Mutating an antibody Fv against a bacterial SH3 domain from Anaerostipes hadrus

The surface this Fv covers is a mix of short strands and loops, with exposed hydrophobic side chains lying between charged ones. VH sits over a stretch near the target's N-terminus, VL lies across the neighbouring strands, and both reach a loop carrying an arginine and a tyrosine.

Target sequence: MKATVCNCEKLCVRANPSKDSNVLTIIDVDTVLECELGESTDWCSITKINGIPAIGYCMSRYLKTDESNNRKEVKHG

Starting Fv: VH: EVQLQQSGPELVQPGASVKISCKTSGYTFTKFPMHWVKQSHGKSLEWIGGIIVGIDEPSYKQSFKDKATLTVDKSSSTAYMELNSLTSEDSAVYYCATGNFGYWGQGTLVTVSA VL: DILLTQSPAILSVSPGERVSFSCRASQSVNILLHWFQQRINGSPRLLIEYINKLQSGIPSRFSGSGSGTDFTLTINSVESEDIADYYCQQHDEDFGTFGSGTKLEIK

Here is the predicted structure of the unmutated complex.
């Protein structure tokens, strides 16, 4: 699903879903990524950053996801 | 231009509460978190906690969980920190700062009279 | 808890000298190490993010280096306006820890 970085100026992309894990890169607010959002987890698994394949985890509280937008997406168009 | 304007100095008695305000301008208030930092006289800076303004979700350093309460008023672009049950150990300058600590308020001196 | 130890507590130098500030972390902080300046009667001012990213408007005489647990802030040629306290800080999106600070004095 698509997500956009929000609620922070800069967001850590980490090797594992833990604040103790290595920081792979830092991404800016408004960066668009594709990720798999765990329904009850604090972390999202990244599959793309700005359309480019990537790996890593970031905290879901700093993402505005397609699921948060899907409350308004009942039909296409 | 980003500005964080804090409320004025407070002189209070032990056991009282104080509520410090941090009025913001020059950026979208709900886009970034707000942090609060304590600086006791002659001592280092100490992070108290932060609030994710956009979802109204505070988090606290463990030692401040029972001391501080962070809130926001989105309509006035203002963040608040309330300190309860004040003691002389709470006498300090308190700062608000934006999400990356790039912009700071001017500080609010709280003096708890012995 | 992560502890950031700054040494020495006071640095006393002459104008034009190079000065370096040390910050040591009790455990690896990866790249999440930042530097602040605080002049007398002033609020803290962000100088450097993520070890070596100089902030806009900060003079190029300031630089940062280091990795993991051992970090350095350097001023190539100290000026009188640099009289201040200097703090390292570890933070991510949720949490922050400040170092003990180093006071810079000019002889």
């Amino acid at each position: 699903m698509k997500a956009t970085v929000c609620n922070c100026e800069k967001l850590c992309v980490r090797a594992n879903p833990s604040k103790d894990s290595n920081v792979l890169t830092i991404i800016d607010v408004d960066t668009v990524l594709e990720c798999e959002l765990g329904e009850s987890t604090d972390w999202c698994s990244i599959t793309k950053i700005n359309g480019i394949p990537a790996i890593g985890y970031c905290m879901s509280r700093y993402l505005k996801t397609d699921e948060s937008n899907n409350r308004k997406e009942v039909k296409h168009g | 231009e980003v500005q964080l304007q804090q409320s004025g100095p407070e002189l209070v008695q032990p056991g009282a509460s104080v509520k410090i305000s941090c009025k913001t301008s020059g950026y979208t208030f709900t886009k970034f978190p707000m942090h609060w930092v304590k600086q006791s006289h002659g001592k280092s800076l100490e992070w108290i906690g932060g609030i994710i303004v956009g979802i109204d979700e505070p988090s606290y350093k463990q030692s401040f969980k029972d001391k501080a309460t962070l809130t926001v008023d989105k309509s006035s672009s203002t963040a608040y920190m309330e300190l309860n049950s004040l003691t002389s150990e709470d006498s300090a300058v308190y700062y608000c700062a934006t999400g990356n600590f790039g912009y700071w308020g001017q500080g609010t001196l709280v003096t708890v009279s012995a | 808890d992560i502890l950031l130890t700054q040494s020495p507590a006071i640095l006393s130098v002459s104008p034009g000298e190079r000065v370096s500030f040390s910050c040591r972390a009790s455990q690896s902080v990866n790249i999440l190490l930042h530097w602040f300046q605080q002049r007398i009667n002033g609020s803290p001012r962000l100088l450097i993010e993520y070890i070596n990213k100089l902030q806009s408007g900060i003079p190029s005489r300031f630089s940062g280096s280091g990795s993991g647990t051992d970090f350095t802030l350097t001023i190539n040629s100290v000026e009188s306006e640099d009289i201040a306290d200097y703090y390292c800080q570890q933070h991510d999106e949720d949490f922050g820890t400040f170092g003990s600070g180093t006071k810079l004095e000019i002889k």

All structures and outcomes here are computed rather than measured, and changes in binding reflect how a structure prediction model rates each variant's interface. Numbering runs sequentially along each chain and follows no antibody scheme. Binder residues carry VH or VL, and all others belong to the target. Each candidate is built on, and compared with, the best design so far, which I call the incumbent.

1. The first candidate changes VL asparagine 30 to arginine and VL aspartate 94 to glycine. The asparagine only grazes Asn22 and Val23, while the aspartate forms salt bridges with Lys19 and Arg61 and a hydrogen bond with Tyr62. The pair ranks far lower, and the model cannot place it confidently. Removing an acid and adding a base plausibly suits this positive patch poorly.

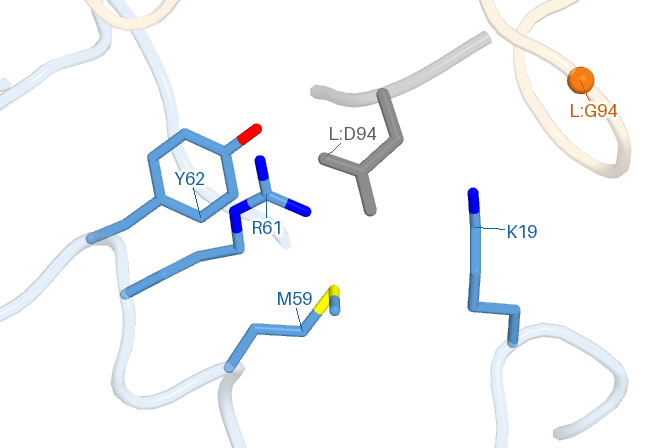
VL aspartate 94 to glycine, overlaid on the incumbent's pose near Lys19, Arg61 and Tyr62, with the old side chain gray, the new one orange and target residues blue. Here and below, any dashes link polar atoms that lie close in one sampled model; only those that persist from model to model count as bonds in the text.

2. VL tyrosine 50 to phenylalanine comes with VL phenylalanine 95 to proline. The tyrosine rests on Lys10 and Ile26, and the phenylalanine just brushes Lys19. This comes out far behind in the prediction, with no reliable pose. The lost hydroxyl may matter, or proline may distort CDR-L3 next to its acidic contact residues.

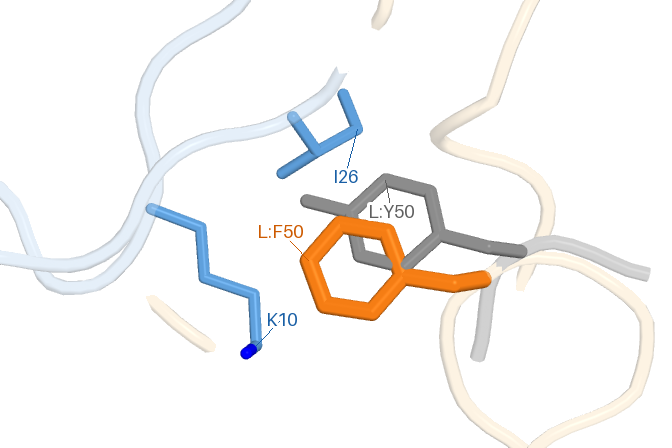
VL tyrosine 50 to phenylalanine, overlaid on the incumbent's pose beside Lys10 and Ile26.

3. Next are VH phenylalanine 32 to isoleucine and VL leucine 32 to isoleucine. The ring lies against Cys8, Glu9 and Val29, and the leucine against Cys12 and Val23. By the model, this is much less likely to bind, and its placement is uncertain. Both sites stay hydrophobic, so shape is the suspect: isoleucine branches close to the backbone and fills space differently.

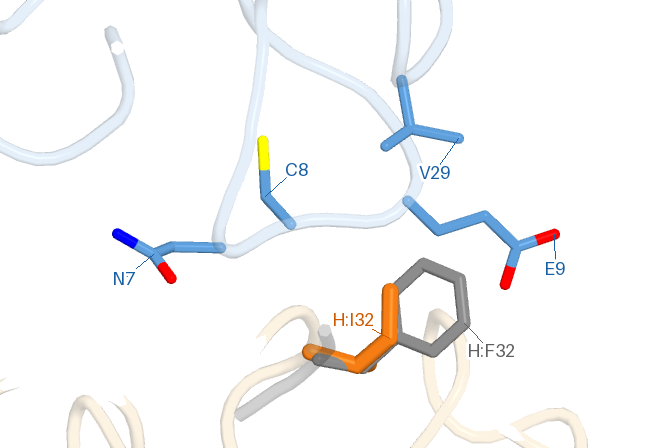
VH phenylalanine 32 to isoleucine, overlaid on the incumbent's pose near Cys8, Glu9 and Val29.

4. VH phenylalanine 32 to leucine alters the same ring, alongside VH isoleucine 52 to phenylalanine, at a residue touching Asn7, Arg61 and Tyr62. The candidate ranks about level, and the incumbent stays. VH Leu32 reaches only Glu9, while VH Phe52 keeps its predecessor's partners. Elsewhere VL Glu93 gains Cys8 and VL Asp92 loses its bridge to Arg14, so gains and losses may cancel.

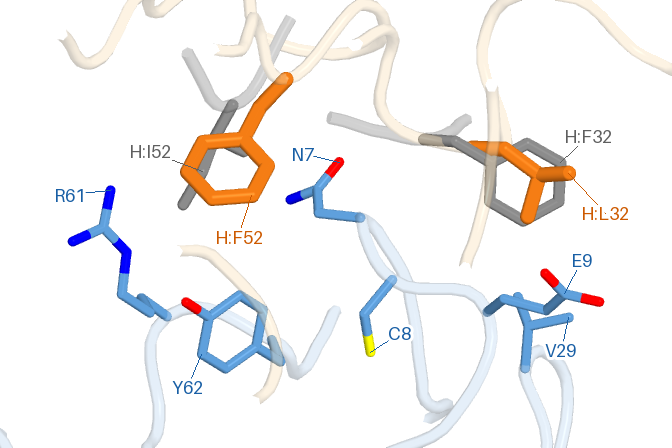
VH isoleucine 52 to phenylalanine and VH phenylalanine 32 to leucine, with Asn7, Cys8, Glu9, Val29, Arg61 and Tyr62.

5. Here the mutations are VH glycine 54 to histidine and VL aspartate 92 to tryptophan. The glycine hardly meets Asn7, whereas the aspartate pairs with Arg14 and Lys19. The result ranks far lower and yields no trustworthy pose. A bulky neutral ring cannot make those salt bridges, which is one likely cost.

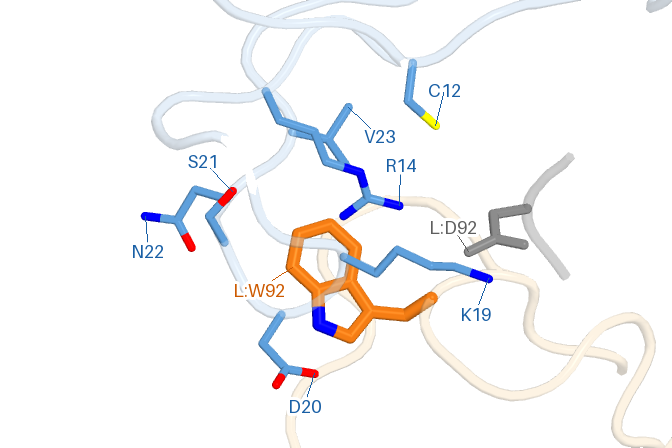
VL aspartate 92 to tryptophan, overlaid on the incumbent's pose near Arg14, Lys19 and Val23.

6. VH proline 33 to threonine replaces a residue packed against Cys8, and VL tyrosine 50 to aspartate replaces the ring on Lys10 and Ile26. Together they come out behind in the prediction. VH Thr33 hydrogen-bonds to the Asn7 backbone, but VL Asp50 finds no stable partner, even with Lys10 nearby. VL Leu32 picks up Ile26, and VL Asp94 loses its bridge to Arg61. I infer that this site values packing over a complementary charge.

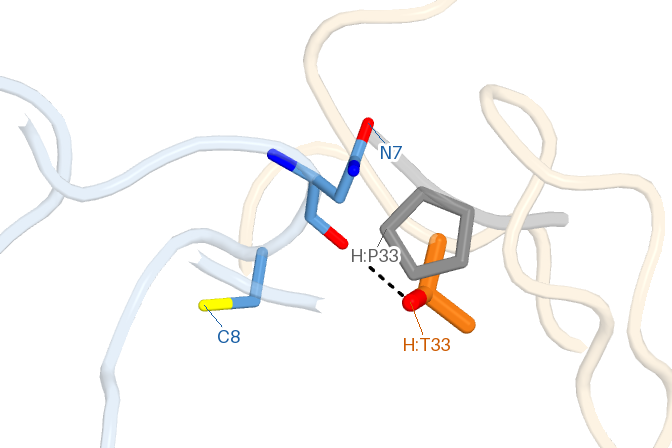
VH proline 33 to threonine beside Asn7 and Cys8.

7. VH glycine 54 to serine is paired with VL glutamate 49 to tyrosine, a framework mutation. The old residues only skim Asn7 and Lys10, respectively. The model finds this much less likely to bind and settles on no clear pose. Such light contacts don't explain the drop, though loop geometry or the lost negative charge might.

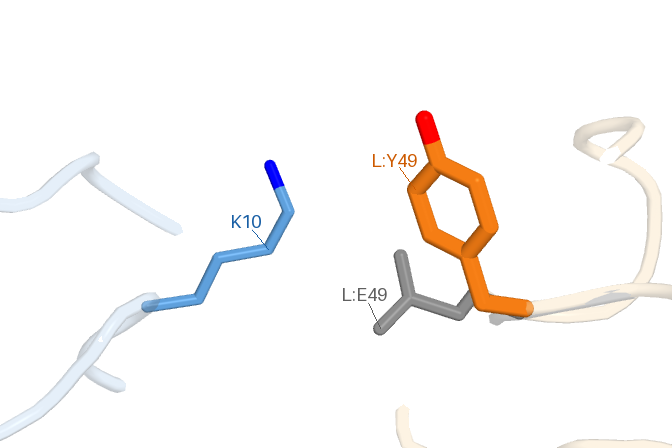
VL glutamate 49 to tyrosine, overlaid on the incumbent's pose beside Lys10.

8. VH glycine 54 to leucine, at the edge of Asn7, accompanies VL leucine 32 to lysine, on Cys12 and Val23. This ranks far lower, again without a dependable pose. Lysine puts a charge on a hydrophobic spot close to Arg14. Every replacement of VH Gly54 has also coincided with a large drop, so the loop may need glycine's flexibility, although none is tested alone.

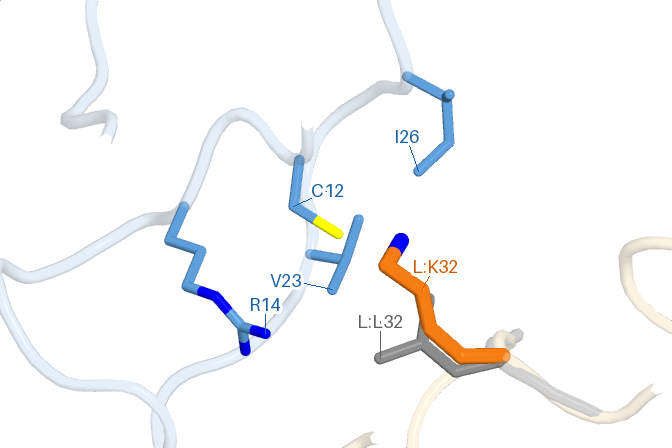
VL leucine 32 to lysine, overlaid on the incumbent's pose near Cys12, Arg14, Val23 and Ile26.

9. VH glycine 99 to arginine and VL isoleucine 51 to valine both alter residues with no lasting target contact. The candidate comes out ahead in the prediction and becomes the incumbent, carrying both mutations forward. VH Arg99 lies along Glu9 and forms a salt bridge with it, while VL Val51 stays out of contact. The new charge pair is the likelier cause, though a contribution from the valine can't be excluded.

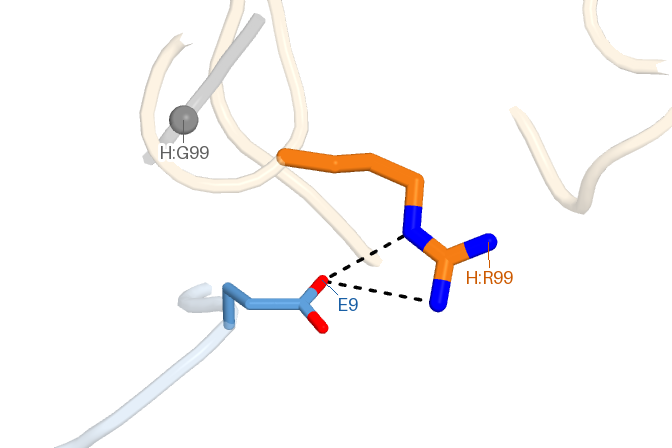
VH glycine 99 to arginine beside Glu9.

10. Now come VL aspartate 92 to asparagine and VL aspartate 94 to asparagine. In the new incumbent, the former bridges to Lys19, and the latter bridges to Lys19 and Arg61 while packing and hydrogen-bonding with Tyr62. By the model, the pair is less likely to bind. VL Asn92 only grazes Cys12 and Arg14, and VL Asn94 retains just the hydrogen bond. VL Glu93 gains a backbone hydrogen bond with Tyr62, and VL Leu32 loses Val23. Since the amides nearly match the acids in shape, the missing charge is probably responsible.

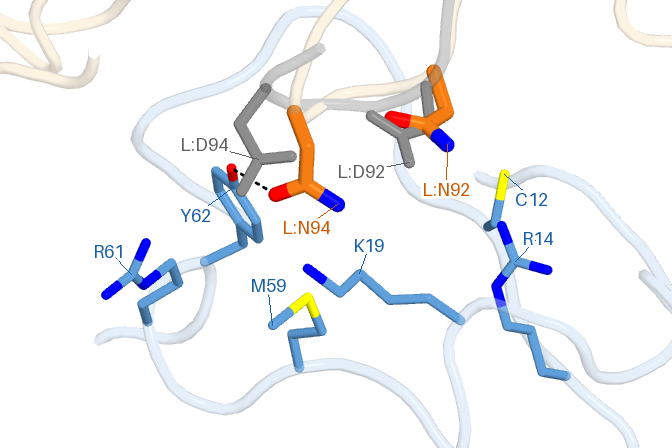
VL aspartate 94 to asparagine and VL aspartate 92 to asparagine, with Arg14, Lys19, Arg61 and Tyr62.

11. VL tyrosine 50 to arginine swaps out the ring on Lys10 and Ile26, and VL aspartate 92 to glutamate lengthens the acid facing Lys19. The candidate falls far behind in the prediction and has no convincing pose. Arginine could be repelled by Lys10, or glutamate could be too long for its site.

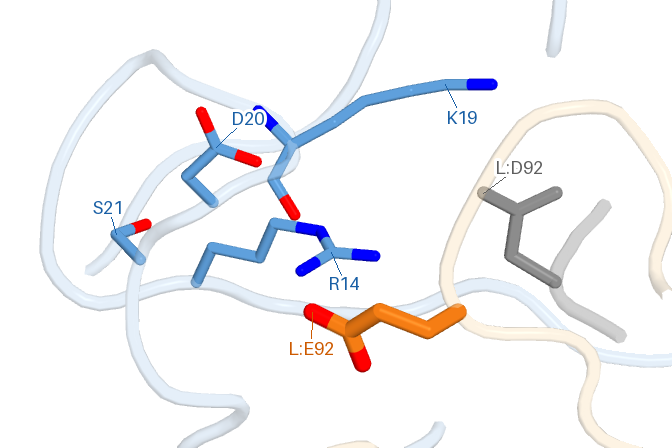
VL aspartate 92 to glutamate, overlaid on the incumbent's pose near Arg14 and Lys19.

12. VH isoleucine 52 to tyrosine goes with VL glutamate 93 to phenylalanine. The isoleucine now touches Asn7 and Tyr62. The glutamate packs against Leu11, Cys12 and Tyr62 and hydrogen-bonds to the Cys12 backbone. This ranks far lower. VH Tyr52 contacts Arg61 and Tyr62, hydrogen-bonding to the latter, but leaves Asn7. VL Phe93 keeps Leu11 and Tyr62 but loses Cys12 entirely. A phenyl ring cannot replace that polar link to the backbone, which may be the main cost.

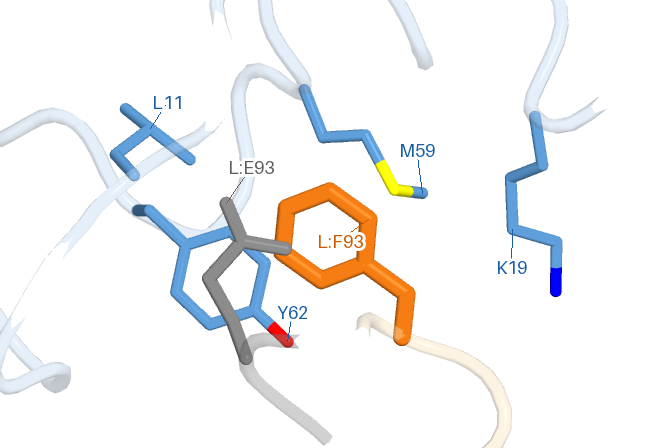
VL glutamate 93 to phenylalanine near Leu11, Lys19, Met59 and Tyr62, with the old binder overlaid on the new pose.

13. VH lysine 31 to valine and VH phenylalanine 32 to valine change neighbours in CDR-H1. The lysine bridges to Asp30, leans on Val29 and shares a backbone hydrogen bond with Asn7, and the ring covers Cys8, Glu9 and Val29. The model rates this much less likely to bind and leaves the pose unresolved. Short valines presumably supply neither the charge nor the reach.

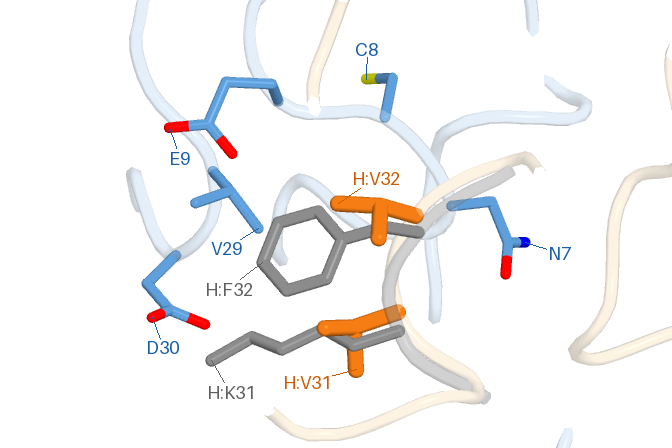
VH lysine 31 to valine and VH phenylalanine 32 to valine, overlaid on the incumbent's pose near Asn7, Cys8, Glu9, Val29 and Asp30.

14. VH isoleucine 55 to leucine changes a residue at the fringe of Asn7 and Arg61, while VL leucine 32 to alanine trims the one on Cys12 and Val23. The pair ranks lower. VH Leu55 stays equally peripheral, but VL Ala32 no longer holds contact with the target, so lost hydrophobic packing is the natural reading.

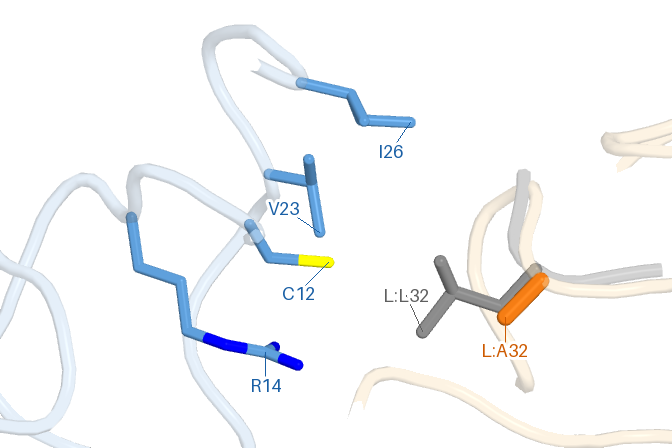
VL leucine 32 to alanine near Cys12, Arg14, Val23 and Ile26.

15. VL leucine 32 to isoleucine and VL tyrosine 50 to phenylalanine return, now together, at the Cys12/Val23 and Lys10/Ile26 sites. They come out behind in the prediction. Both new residues keep those partners, and VL Glu93 even adds a backbone hydrogen bond with Tyr62. The contacts don't account for this result; finer shape or the hydroxyl may count.

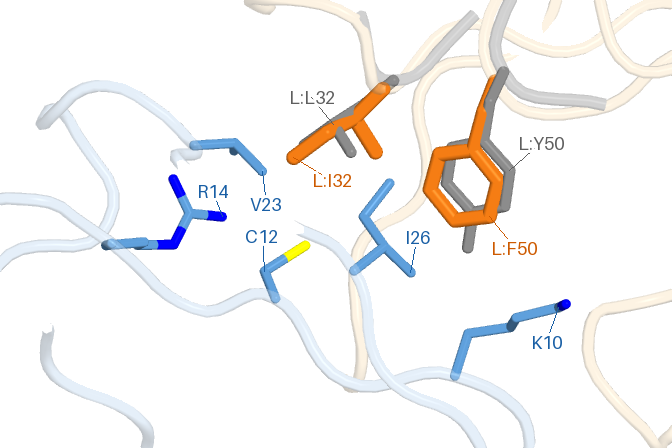
VL leucine 32 to isoleucine and VL tyrosine 50 to phenylalanine, with Lys10, Cys12, Val23 and Ile26.

16. VH isoleucine 52 to methionine, on Asn7 and Tyr62, is combined with VL aspartate 92 to glutamine, opposite Lys19. The candidate is much less likely to bind, by the model. VH Met52 adds Arg61, and VL Gln92 trades the salt bridge for hydrogen bonds to Arg14 and the Lys19 backbone. Meanwhile VL Leu32 loses Val23, and VL Glu93 loses Leu11 and its bond to the Cys12 backbone. The longer, neutral residue may unsettle its VL neighbours.

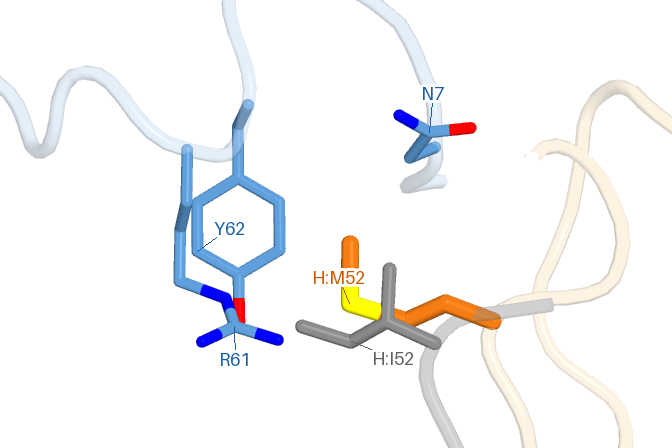
VH isoleucine 52 to methionine among Asn7, Arg61 and Tyr62.

17. VH proline 33 to aspartate arrives with VL glycine 96 to alanine. In this incumbent the proline only brushes Asn7 and Cys8, and the glycine has no consistent contact. The candidate ranks higher, so both mutations are kept. VH Asp33 merely skims Asn7, VL Ala96 still has no steady partner, and VL Asp94 loses its hydrogen bond to Tyr62. Nothing here explains the gain, although an effect on loop conformation is possible.

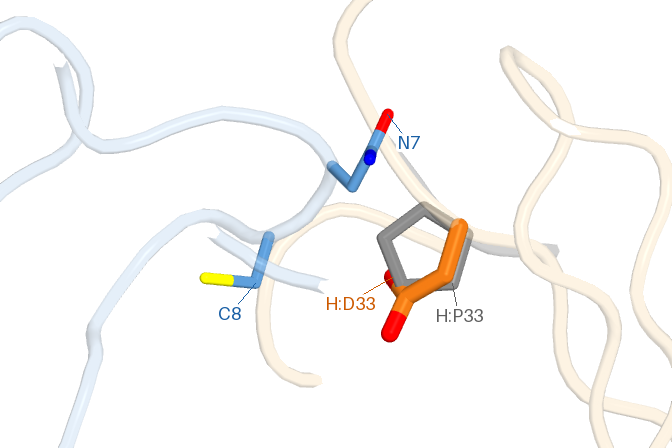
VH proline 33 to aspartate beside Asn7 and Cys8.

18. VH isoleucine 52 to leucine is joined by VH glutamate 57 to tyrosine. The isoleucine now contacts Asn7, Arg61 and Tyr62, and the glutamate forms a salt bridge with Arg61. This comes out ahead in the prediction and takes over as incumbent. VH Leu52 keeps the same partners, VH Tyr57 packs against Arg61, and VL Glu93 gains Cys8. Aromatic rings often pack well on arginine, which may outweigh the lost bridge, but the credit belongs to the pair.

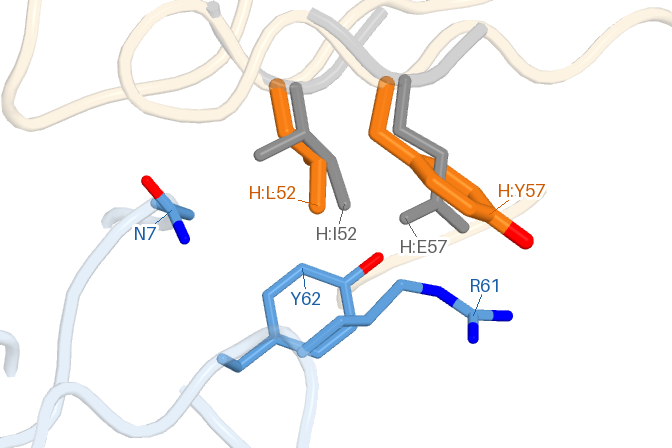
VH isoleucine 52 to leucine and VH glutamate 57 to tyrosine, with Asn7, Arg61 and Tyr62.

Candidate 18 is the best design overall, ranking far higher than the start and with a confidently predicted interface. It carries VH Asp33, Leu52, Tyr57 and Arg99, plus VL Val51 and Ala96.

Final Fv: VH: EVQLQQSGPELVQPGASVKISCKTSGYTFTKFDMHWVKQSHGKSLEWIGGILVGIDYPSYKQSFKDKATLTVDKSSSTAYMELNSLTSEDSAVYYCATRNFGYWGQGTLVTVSA VL: DILLTQSPAILSVSPGERVSFSCRASQSVNILLHWFQQRINGSPRLLIEYVNKLQSGIPSRFSGSGSGTDFTLTINSVESEDIADYYCQQHDEDFATFGSGTKLEIK

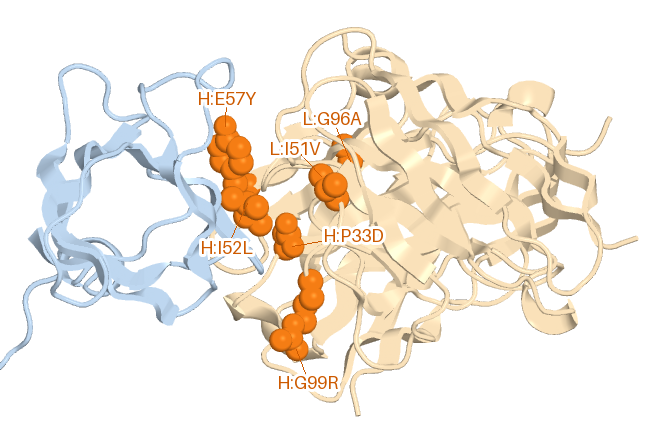
The whole final complex, with the target pale blue, the binder pale orange and side chains that differ from the start as orange spheres.

So what does this target want? With the caveat that mutations always came in pairs, the predictions favor an acidic CDR-L3: VL Asp92 and VL Asp94 facing Arg14, Lys19 and Arg61, and VL Glu93 bonded to the Cys12 backbone. Beside it, they favor VL Leu32 on Cys12 and Val23, and VL Tyr50 on Lys10 and Ile26, where even a pair of conservative swaps ranks lower.

On the other chain, they favor positive charges at VH 31 and VH 99 opposite Asp30 and Glu9, with VH Phe32 covering Cys8, Glu9 and Val29. A hydrophobic VH 52 and an aromatic VH 57 suit the Arg61 region.

The predictions argue against neutralizing the CDR-L3 acids, putting charged residues at VL 32 or VL 50, shrinking VL 32, placing beta-branched residues at VH 32 and, more tentatively, replacing VH Gly54.